Mutating a minibinder against a PIG-L family deacetylase

The target is a PIG-L family deacetylase from Actinomycetes.

Target sequence: MSNYVRPVPAARALLVVCAHPYDATFALGGVIAAFAGAGTSVHIVCLTHGRTPDPRPRRRLDRARDLGRATRQLGADDVTLLGHPPGALALTSLDALADEILAARHGVDAILTIDATGDDAHPDHVRAMRAAFRAAAKQGSTLYAWTLRTGQAARGHQVLVVDVDRERQRAATACHTGLPADDPLRRRWQRLADRTERLVVLRTERTAAPVVTRNG

Starting binder: GFYVRLVYLGDPALSKEVMRRYRKELAEVRKKYAGASRAEKRDAVDELIEEFEDEFKQAPVELDLPVD

Co-folded model of the target and the binder:
Amino acid sequence: MSNYVRPVPAARALLVVCAHPYDATFALGGVIAAFAGAGTSVHIVCLTHGRTPDPRPRRRLDRARDLGRATRQLGADDVTLLGHPPGALALTSLDALADEILAARHGVDAILTIDATGDDAHPDHVRAMRAAFRAAAKQGSTLYAWTLRTGQAARGHQVLVVDVDRERQRAATACHTGLPADDPLRRRWQRLADRTERLVVLRTERTAAPVVTRNG
Amino acid sequence: GFYVRLVYLGDPALSKEVMRRYRKELAEVRKKYAGASRAEKRDAVDELIEEFEDEFKQAPVELDLPVD
């Protein structure tokens, strides 16, 4: 195992599981753009519309369009936005969430989500991570989890330090028209100087050796 | 064009009738605003979605929301 920076793993198709729209851009955007730039088809499913101070449907549609523009900037192929209430993902069974995730796109060789094992984990991120794990298990996909934790060692899981695309990420975060320039989220992003992210490999599908087709 | 697929969660028994009514009204809005600017057409469609929002929440509905 090496801590040296490497390209994102090879994948034909990646399904990205987000609890909230800003997960796709401020958290995962550099990784998503790096996969897309490497030729991976990228499909995003976002389980909630996120919280907003303005509940009017028109403002929500504007934010949904912003996410669409942002995911296009990242190079993703599509985005599906579900209507689960923010803060309440735990009220939906893991099987139901996993089925909804897979309905957005079947047949992916990898799933990416946010690592929610830390003490700063939002309950929606915990539920989304568990649902992504269930989806990966149902479909036999590799599961990656983006993490900020440096000393985790992942309790036996491999950790990849990957080169990412901050330029596309910045372009995507600029698409959020309802987020003021002085919002603390933007300032935190502006301070990220390095071009790397950490991915925990939570699941590796090796049991499907008879279906290894790259040798055929 | 790029779209966001919006998925509402609700009672499947209501889905067909809600979508039939929405599509009929959508066609009428598009005819009424055929000569309007793209922004005016977008705003008119958004207003229609707003009018149907409570019914969408009662039925499993999928909409393709154009980004531009």
């Amino acid at each position: 195992m090496s801590n040296y920076v490497r390209p994102v793993p090879a994948a034909r198709a990646l399904l990205v599981v987000c609890a909230h729209p800003y997960d796709a851009t401020f958290a995962l955007g550099g990784v998503i753009a790096a996969f897309a730039g490497a030729g991976t088809s990228v499909h995003i499913v976002c389980l909630t519309h996120g919280r907003t101070p303005d509940p009017r449907p028109r403002r929500r549609l504007d934010r949904a369009r912003d996410l669409g523009r942002a995911t296009r900037q990242l190079g993703a192929d599509d985005v599906t936005l579900l209507g689960h209430p923010p803060g309440a993902l735990a009220l939906t069974s893991l099987d139901a969430l996993a089925d909804e995730i897979l309905a957005a796109r079947h047949g992916v060789d990898a799933i990416l989500t946010i690592d929610a094992t830390g003490d700063d984990a939002h309950p929606d991120h915990v539920r989304a991570m568990r649902a992504a794990f269930r989806a990966a298990a149902k479909q036999g996909s590799t599961l990656y989890a983006w993490t900020l934790r440096t000393g985790q060692a992942a309790r036996g899981h491999q950790v990849l330090v990957v080169d990412v695309d901050r330029e596309r990420q910045r372009a995507a975060t600029a698409c959020h028209t309802g987020l003021p320039a002085d919002d603390p989220l933007r300032r935190r992003w502006q301070r990220l100087a390095d071009r790397t992210e950490r991915l925990v490999v939570l699941r590796t599908e090796r049991t499907a050796a008879p279906v290894v087709t790259r040798n055929g | 064009g790029f779209y966001v697929r919006l998925v509402y969660l609700g009672d499947p028994a209501l889905s067909k009738e809600v979508m039939r009514r929405y599509r009929k009204e959508l066609a009428e809005v598009r005819k009424k605003y055929a000569g309007a600017s793209r922004a005016e057409k977008r705003d008119a469609v958004d207003e229609l979605i707003e009018e149907f929002e409570d019914e969408f929440k009662q039925a499993p509905v999928e909409l393709d929301l154009p980004v531009d």

All structures and binding effects here are predicted rather than measured, and may be mistaken.

1. Problem: What does A39E, in the binder's second helix, do? Solution: The modelled interaction is essentially unchanged. Neither alanine nor glutamate makes a lasting contact with the target, so the new charge apparently has no partner. The starting binder remains the parent.

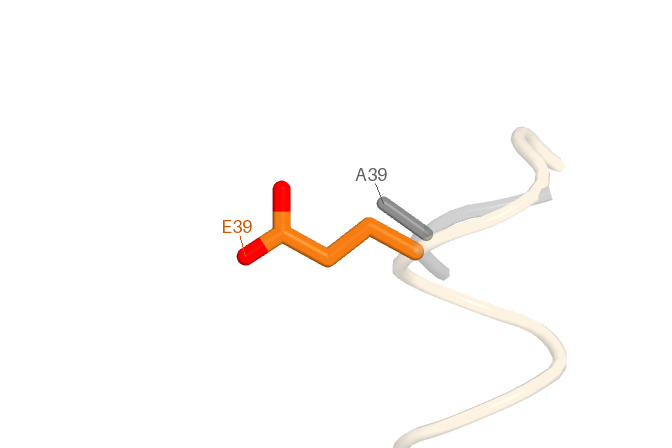
A39E, with no target residue close enough to draw; close-ups show old side chains in gray, new ones in orange and target residues in blue. These views use one predicted model apiece and draw its polar contacts as dashes; some don't hold up in repeat predictions, and the text doesn't count them.

2. Problem: How does V7D, in the first strand, fare? Solution: The mutant is a poorer predicted binder. The parent's Val7 forms backbone hydrogen bonds with target Leu81 and Gly83 and rests against Leu82. With aspartate, the binder cannot be placed reliably, perhaps because a charged residue that forms strands poorly is ill suited beside a leucine.

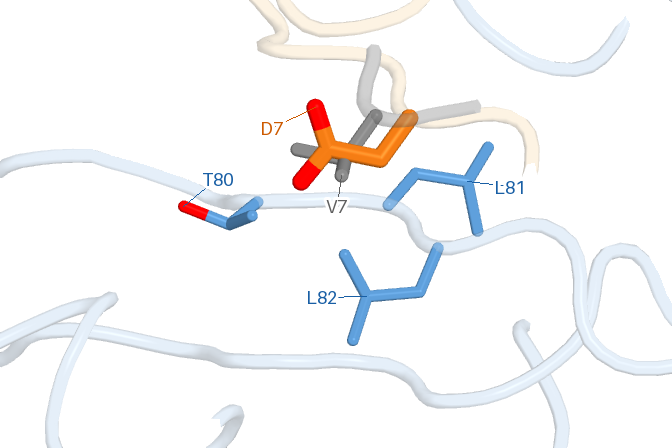
V7D with target Thr80, Leu81 and Leu82.

3. Problem: What about R5K, in the same strand? Solution: It is level with the parent by the score. Like arginine, lysine pairs its backbone with target Val79 and Leu81 and lies against Thr80. These hydrogen bonds use no side-chain atoms, which probably explains the tolerance.

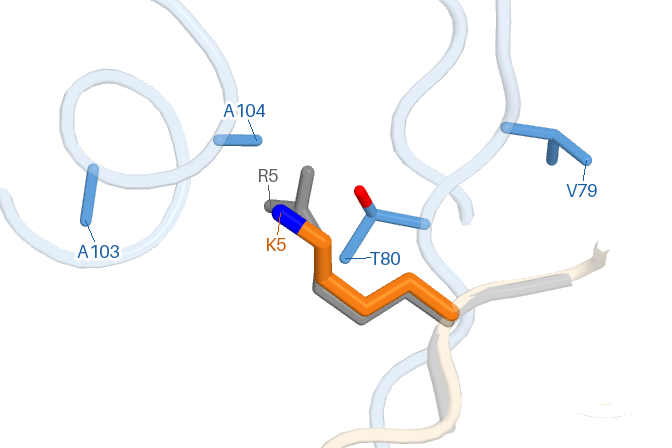
R5K with target Val79, Thr80, Ala103 and Ala104.

4. Problem: What follows from L6I + A27E? Solution: Predicted binding stays about the same. Binder residue 6, still hydrophobic, trades target Leu81 for His49, while binder Val4 gains a contact with target Ala64. Position 27, in the binder's first helix, engages the target in neither form.

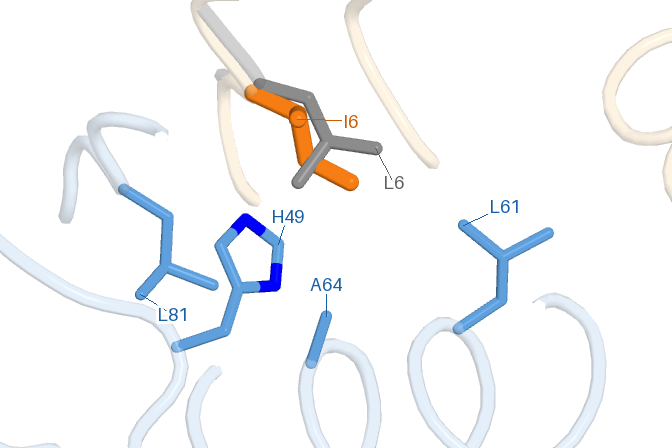
L6I with target His49, Leu61, Ala64 and Leu81.

5. Problem: And L6I + F52Y? Solution: The modelled interaction holds steady. Binder Ile6 meets target His49 and Ala64 in place of Leu81, and binder Val4 again reaches that alanine. Residue 52, in the binder's second helix, has no stable target contact with or without the hydroxyl.

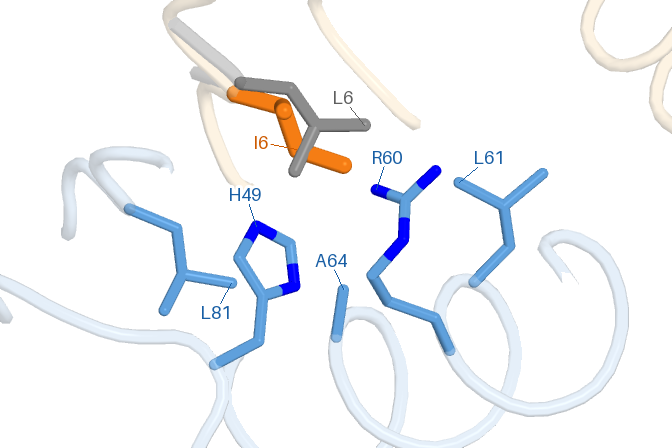
L6I with target His49, Arg60, Leu61, Ala64 and Leu81.

6. Problem: How does R5H + P66Q compare? Solution: The mutant is an equivalent predicted binder. Binder His5 preserves the strand pairing, and Gln66, in the second strand, keeps proline's backbone hydrogen bond to target Arg65. Binder Arg42 now sits near the likewise positive target Arg69. The parent is still the starting binder.

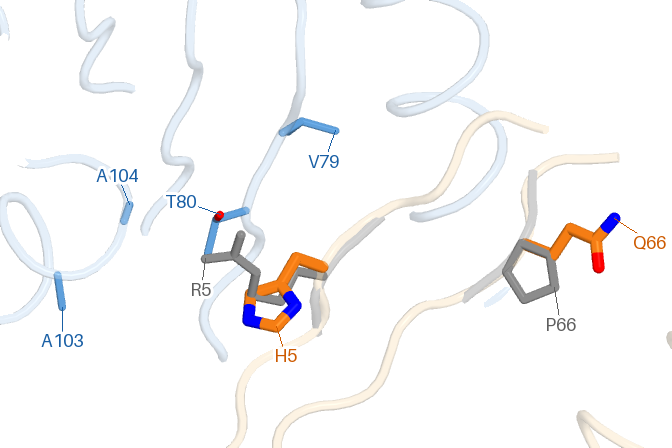
The R5H + P66Q mutant near target Val79, Thr80, Ala103 and Ala104.

7. Problem: What happens with R5H + E28A? Solution: The modelled interaction gets stronger, and this mutant becomes the parent. Binder His5 holds target Val79, Thr80 and Leu81 just as arginine does, and position 28, in the binder's first helix, has no lasting target contact before or after. The contacts do not explain the gain, and neither mutation can be credited alone.

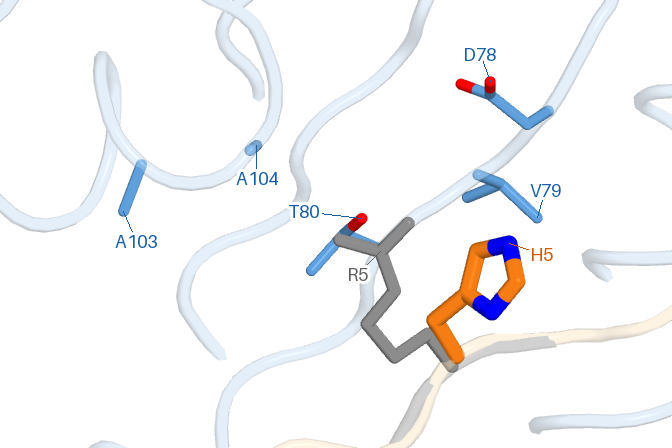
R5H with target Asp78, Val79, Thr80, Ala103 and Ala104.

8. Problem: What is the effect of P60G, in a binder loop? Solution: The mutant is far superior by the score and becomes the parent. Neither proline nor glycine engages the target, although binder Leu9 gains a contact with target Gly83. Glycine permits backbone shapes that proline forbids, so the loop may let the binder settle more comfortably.

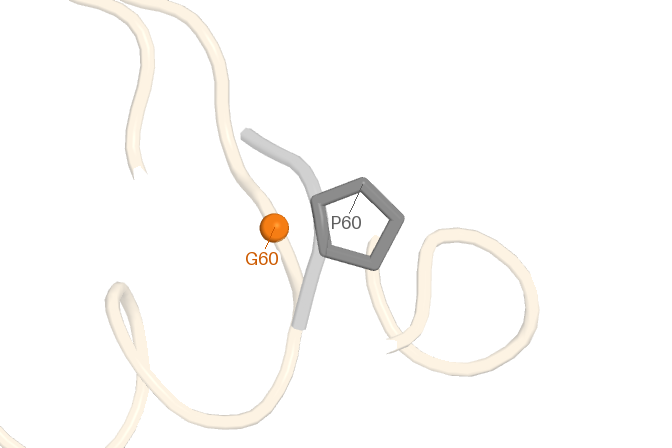
P60G, with no target residue near enough to show.

9. Problem: Where does H5V + D46E lead? Solution: To a far poorer predicted binder, with no dependable placement. The parent's His5 pairs with the target strand, while its Asp46, in the second helix, touches target Leu61 and forms a salt bridge with Arg65, close to Asp62. A longer acid might fit badly among those charges, but the valine could also be responsible.

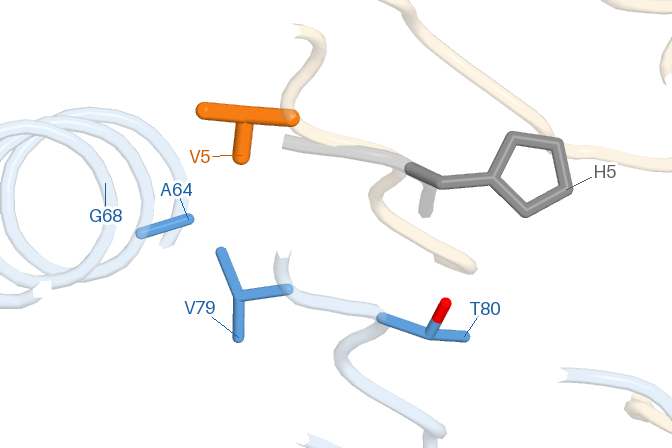
H5V with target Ala64, Gly68, Val79 and Thr80.

10. Problem: What does P66S + V67I do near the binder's C-terminus? Solution: The modelled interaction gets much weaker. In the parent, Pro66 only grazes target Arg65, while binder Val67 lies against target Arg65, Gly68 and Arg69. The mutant's position on the target is uncertain. Serine might loosen this segment, though the earlier Gln66 mutant suggests that proline is not essential.

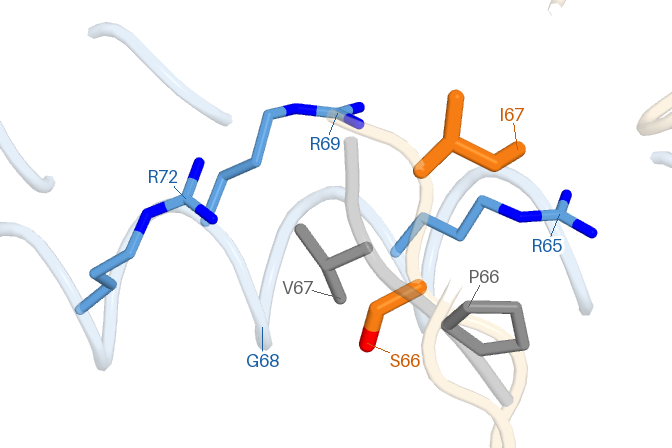
P66S + V67I laid onto the parent's pose, with target Arg65, Gly68, Arg69 and Arg72.

11. Problem: How does H5R + V67I turn out? Solution: It roughly ties with the parent by the score and is not kept. Binder Arg5 maintains the strand pairing, Ile67 covers the same target residues as valine, and Val4 shifts from target Leu81 to Ala64. Isoleucine can apparently fit, which points to serine, or the combination, as the trouble in the previous mutant.

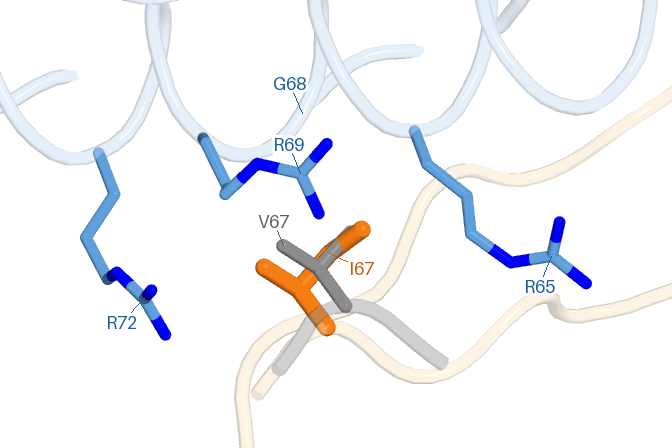
V67I with target Arg65, Gly68, Arg69 and Arg72.

12. Problem: What comes of K57W + D68Y? Solution: The mutant is inferior by the score. Binder Trp57, in the second helix, gains a contact with target Gly83, and binder Arg42 no longer has its charge near target Arg65. Binder Tyr68 merely brushes target Arg65, Arg69 and Arg72, as aspartate does the latter two. Losing an acid near these arginines may be costly, but the two mutations are not tested separately.

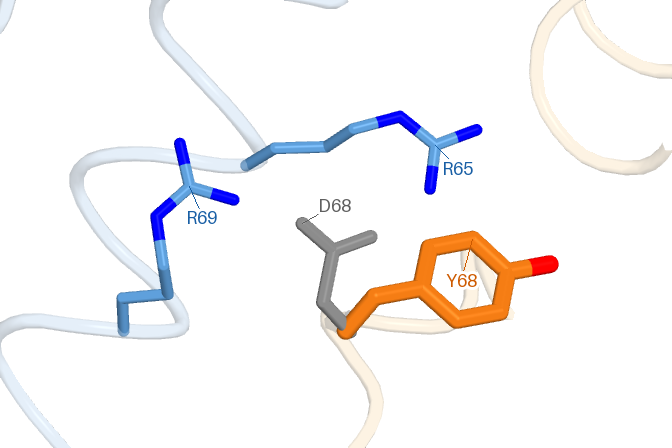
D68Y with target Arg65 and Arg69.

13. Problem: What about L6S + D68F? Solution: The modelled interaction gets far weaker, and no reliable arrangement emerges. Small, polar serine replaces a leucine that rests on target Leu81, and phenylalanine removes the acidic side chain near target Arg69 and Arg72. Either could matter, though the tolerance of isoleucine fits a need for hydrophobic bulk at binder position 6.

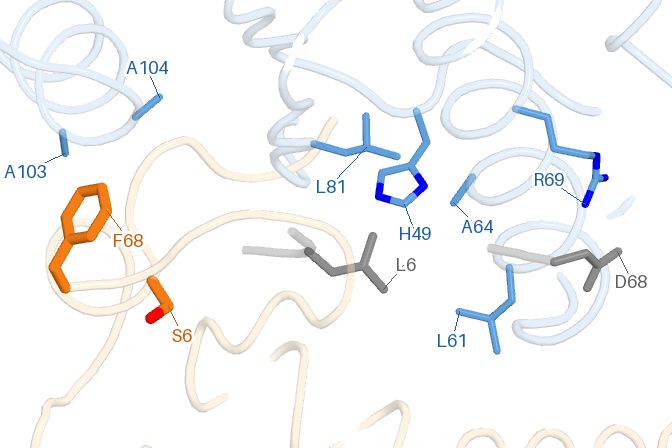
L6S + D68F laid onto the parent's pose, with target residues including His49, Leu61, Arg69 and Leu81.

14. Problem: How does D46K fare? Solution: It is a much poorer predicted binder and cannot be placed with confidence. Lysine might suit the nearby target Asp62, but it puts a positive charge where the parent forms a salt bridge with target Arg65. That bridge appears to matter more.

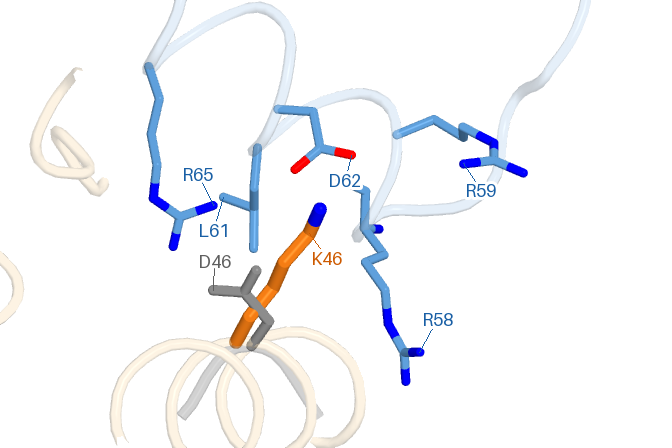
D46K laid onto the parent's pose, with target Arg58, Arg59, Leu61, Asp62 and Arg65.

15. Problem: What does E47A do, one residue along? Solution: Predicted binding hardly moves, and the parent stays. Binder Glu47 only skims target Arg58, and alanine has no persistent contact, so this acid seems to contribute little.

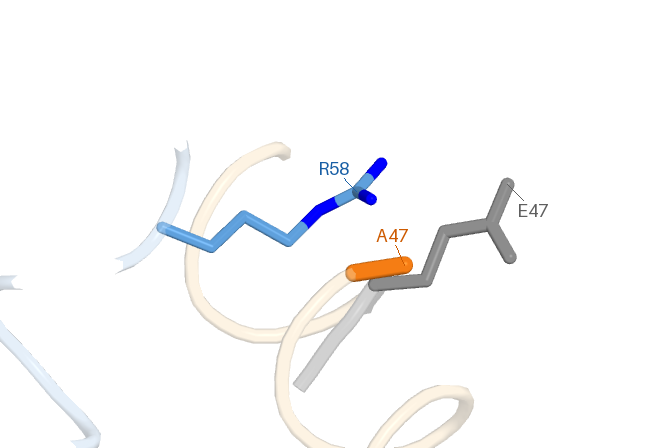
E47A with target Arg58.

16. Problem: What happens with F2V, in the binder's N-terminal loop? Solution: The modelled interaction gets weaker. The parent's Phe2 spreads across target Gly68, Thr71, Arg72, Asp77 and Asp78, whereas valine reaches only Arg72. The broad ring probably spans a gap between the target's helix and strand that valine cannot fill.

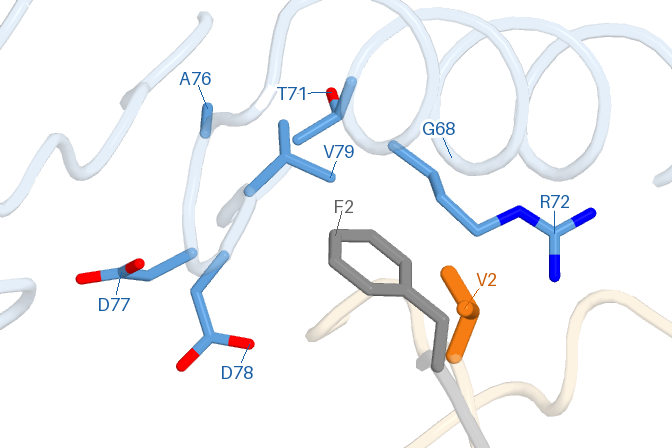
F2V with target residues including Gly68, Thr71, Arg72, Asp77 and Asp78.

The best design carries R5H + E28A + P60G and is a far better predicted binder than the start.

Final sequence: GFYVHLVYLGDPALSKEVMRRYRKELAAVRKKYAGASRAEKRDAVDELIEEFEDEFKQAGVELDLPVD

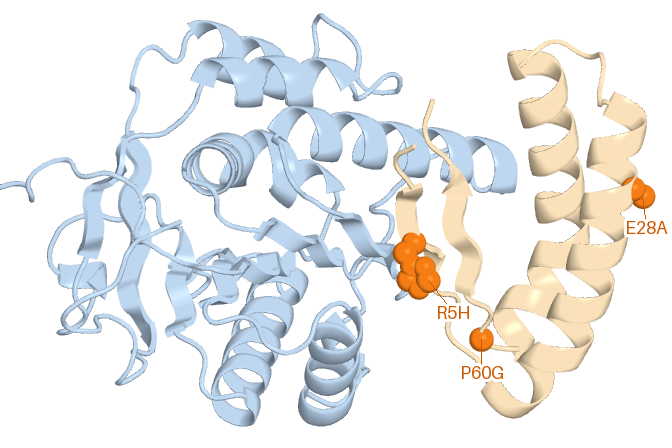
The final complex, with the target pale blue, the binder pale orange and side chains that differ from the start as orange spheres.

What does this target want from a binder? The predictions favor a strand whose positions 5 and 7 pair with the backbone of target Val79, Leu81 and Gly83, supported by the binder's hydrophobic Val4, Leu6, Val7 and Leu9. Binder position 5 accepts histidine, arginine or lysine, and position 6 also takes isoleucine.

Along the target helix, they favor a large aromatic at binder position 2, aspartate at 46 facing target Arg65, and valine or isoleucine at 67. Binder Ile49 on target Leu61, binder Leu65 on target Arg65 and binder Glu53 bridging to target Arg60 also belong to the modelled interface, but are untested. Away from the contacts, glycine is favored over proline at binder position 60.

The predictions argue against aspartate at binder position 7, lysine at 46 and valine at 2. They also disfavor H5V + D46E, P66S + V67I, K57W + D68Y and L6S + D68F, although in these pairs the blame cannot be assigned to one mutation.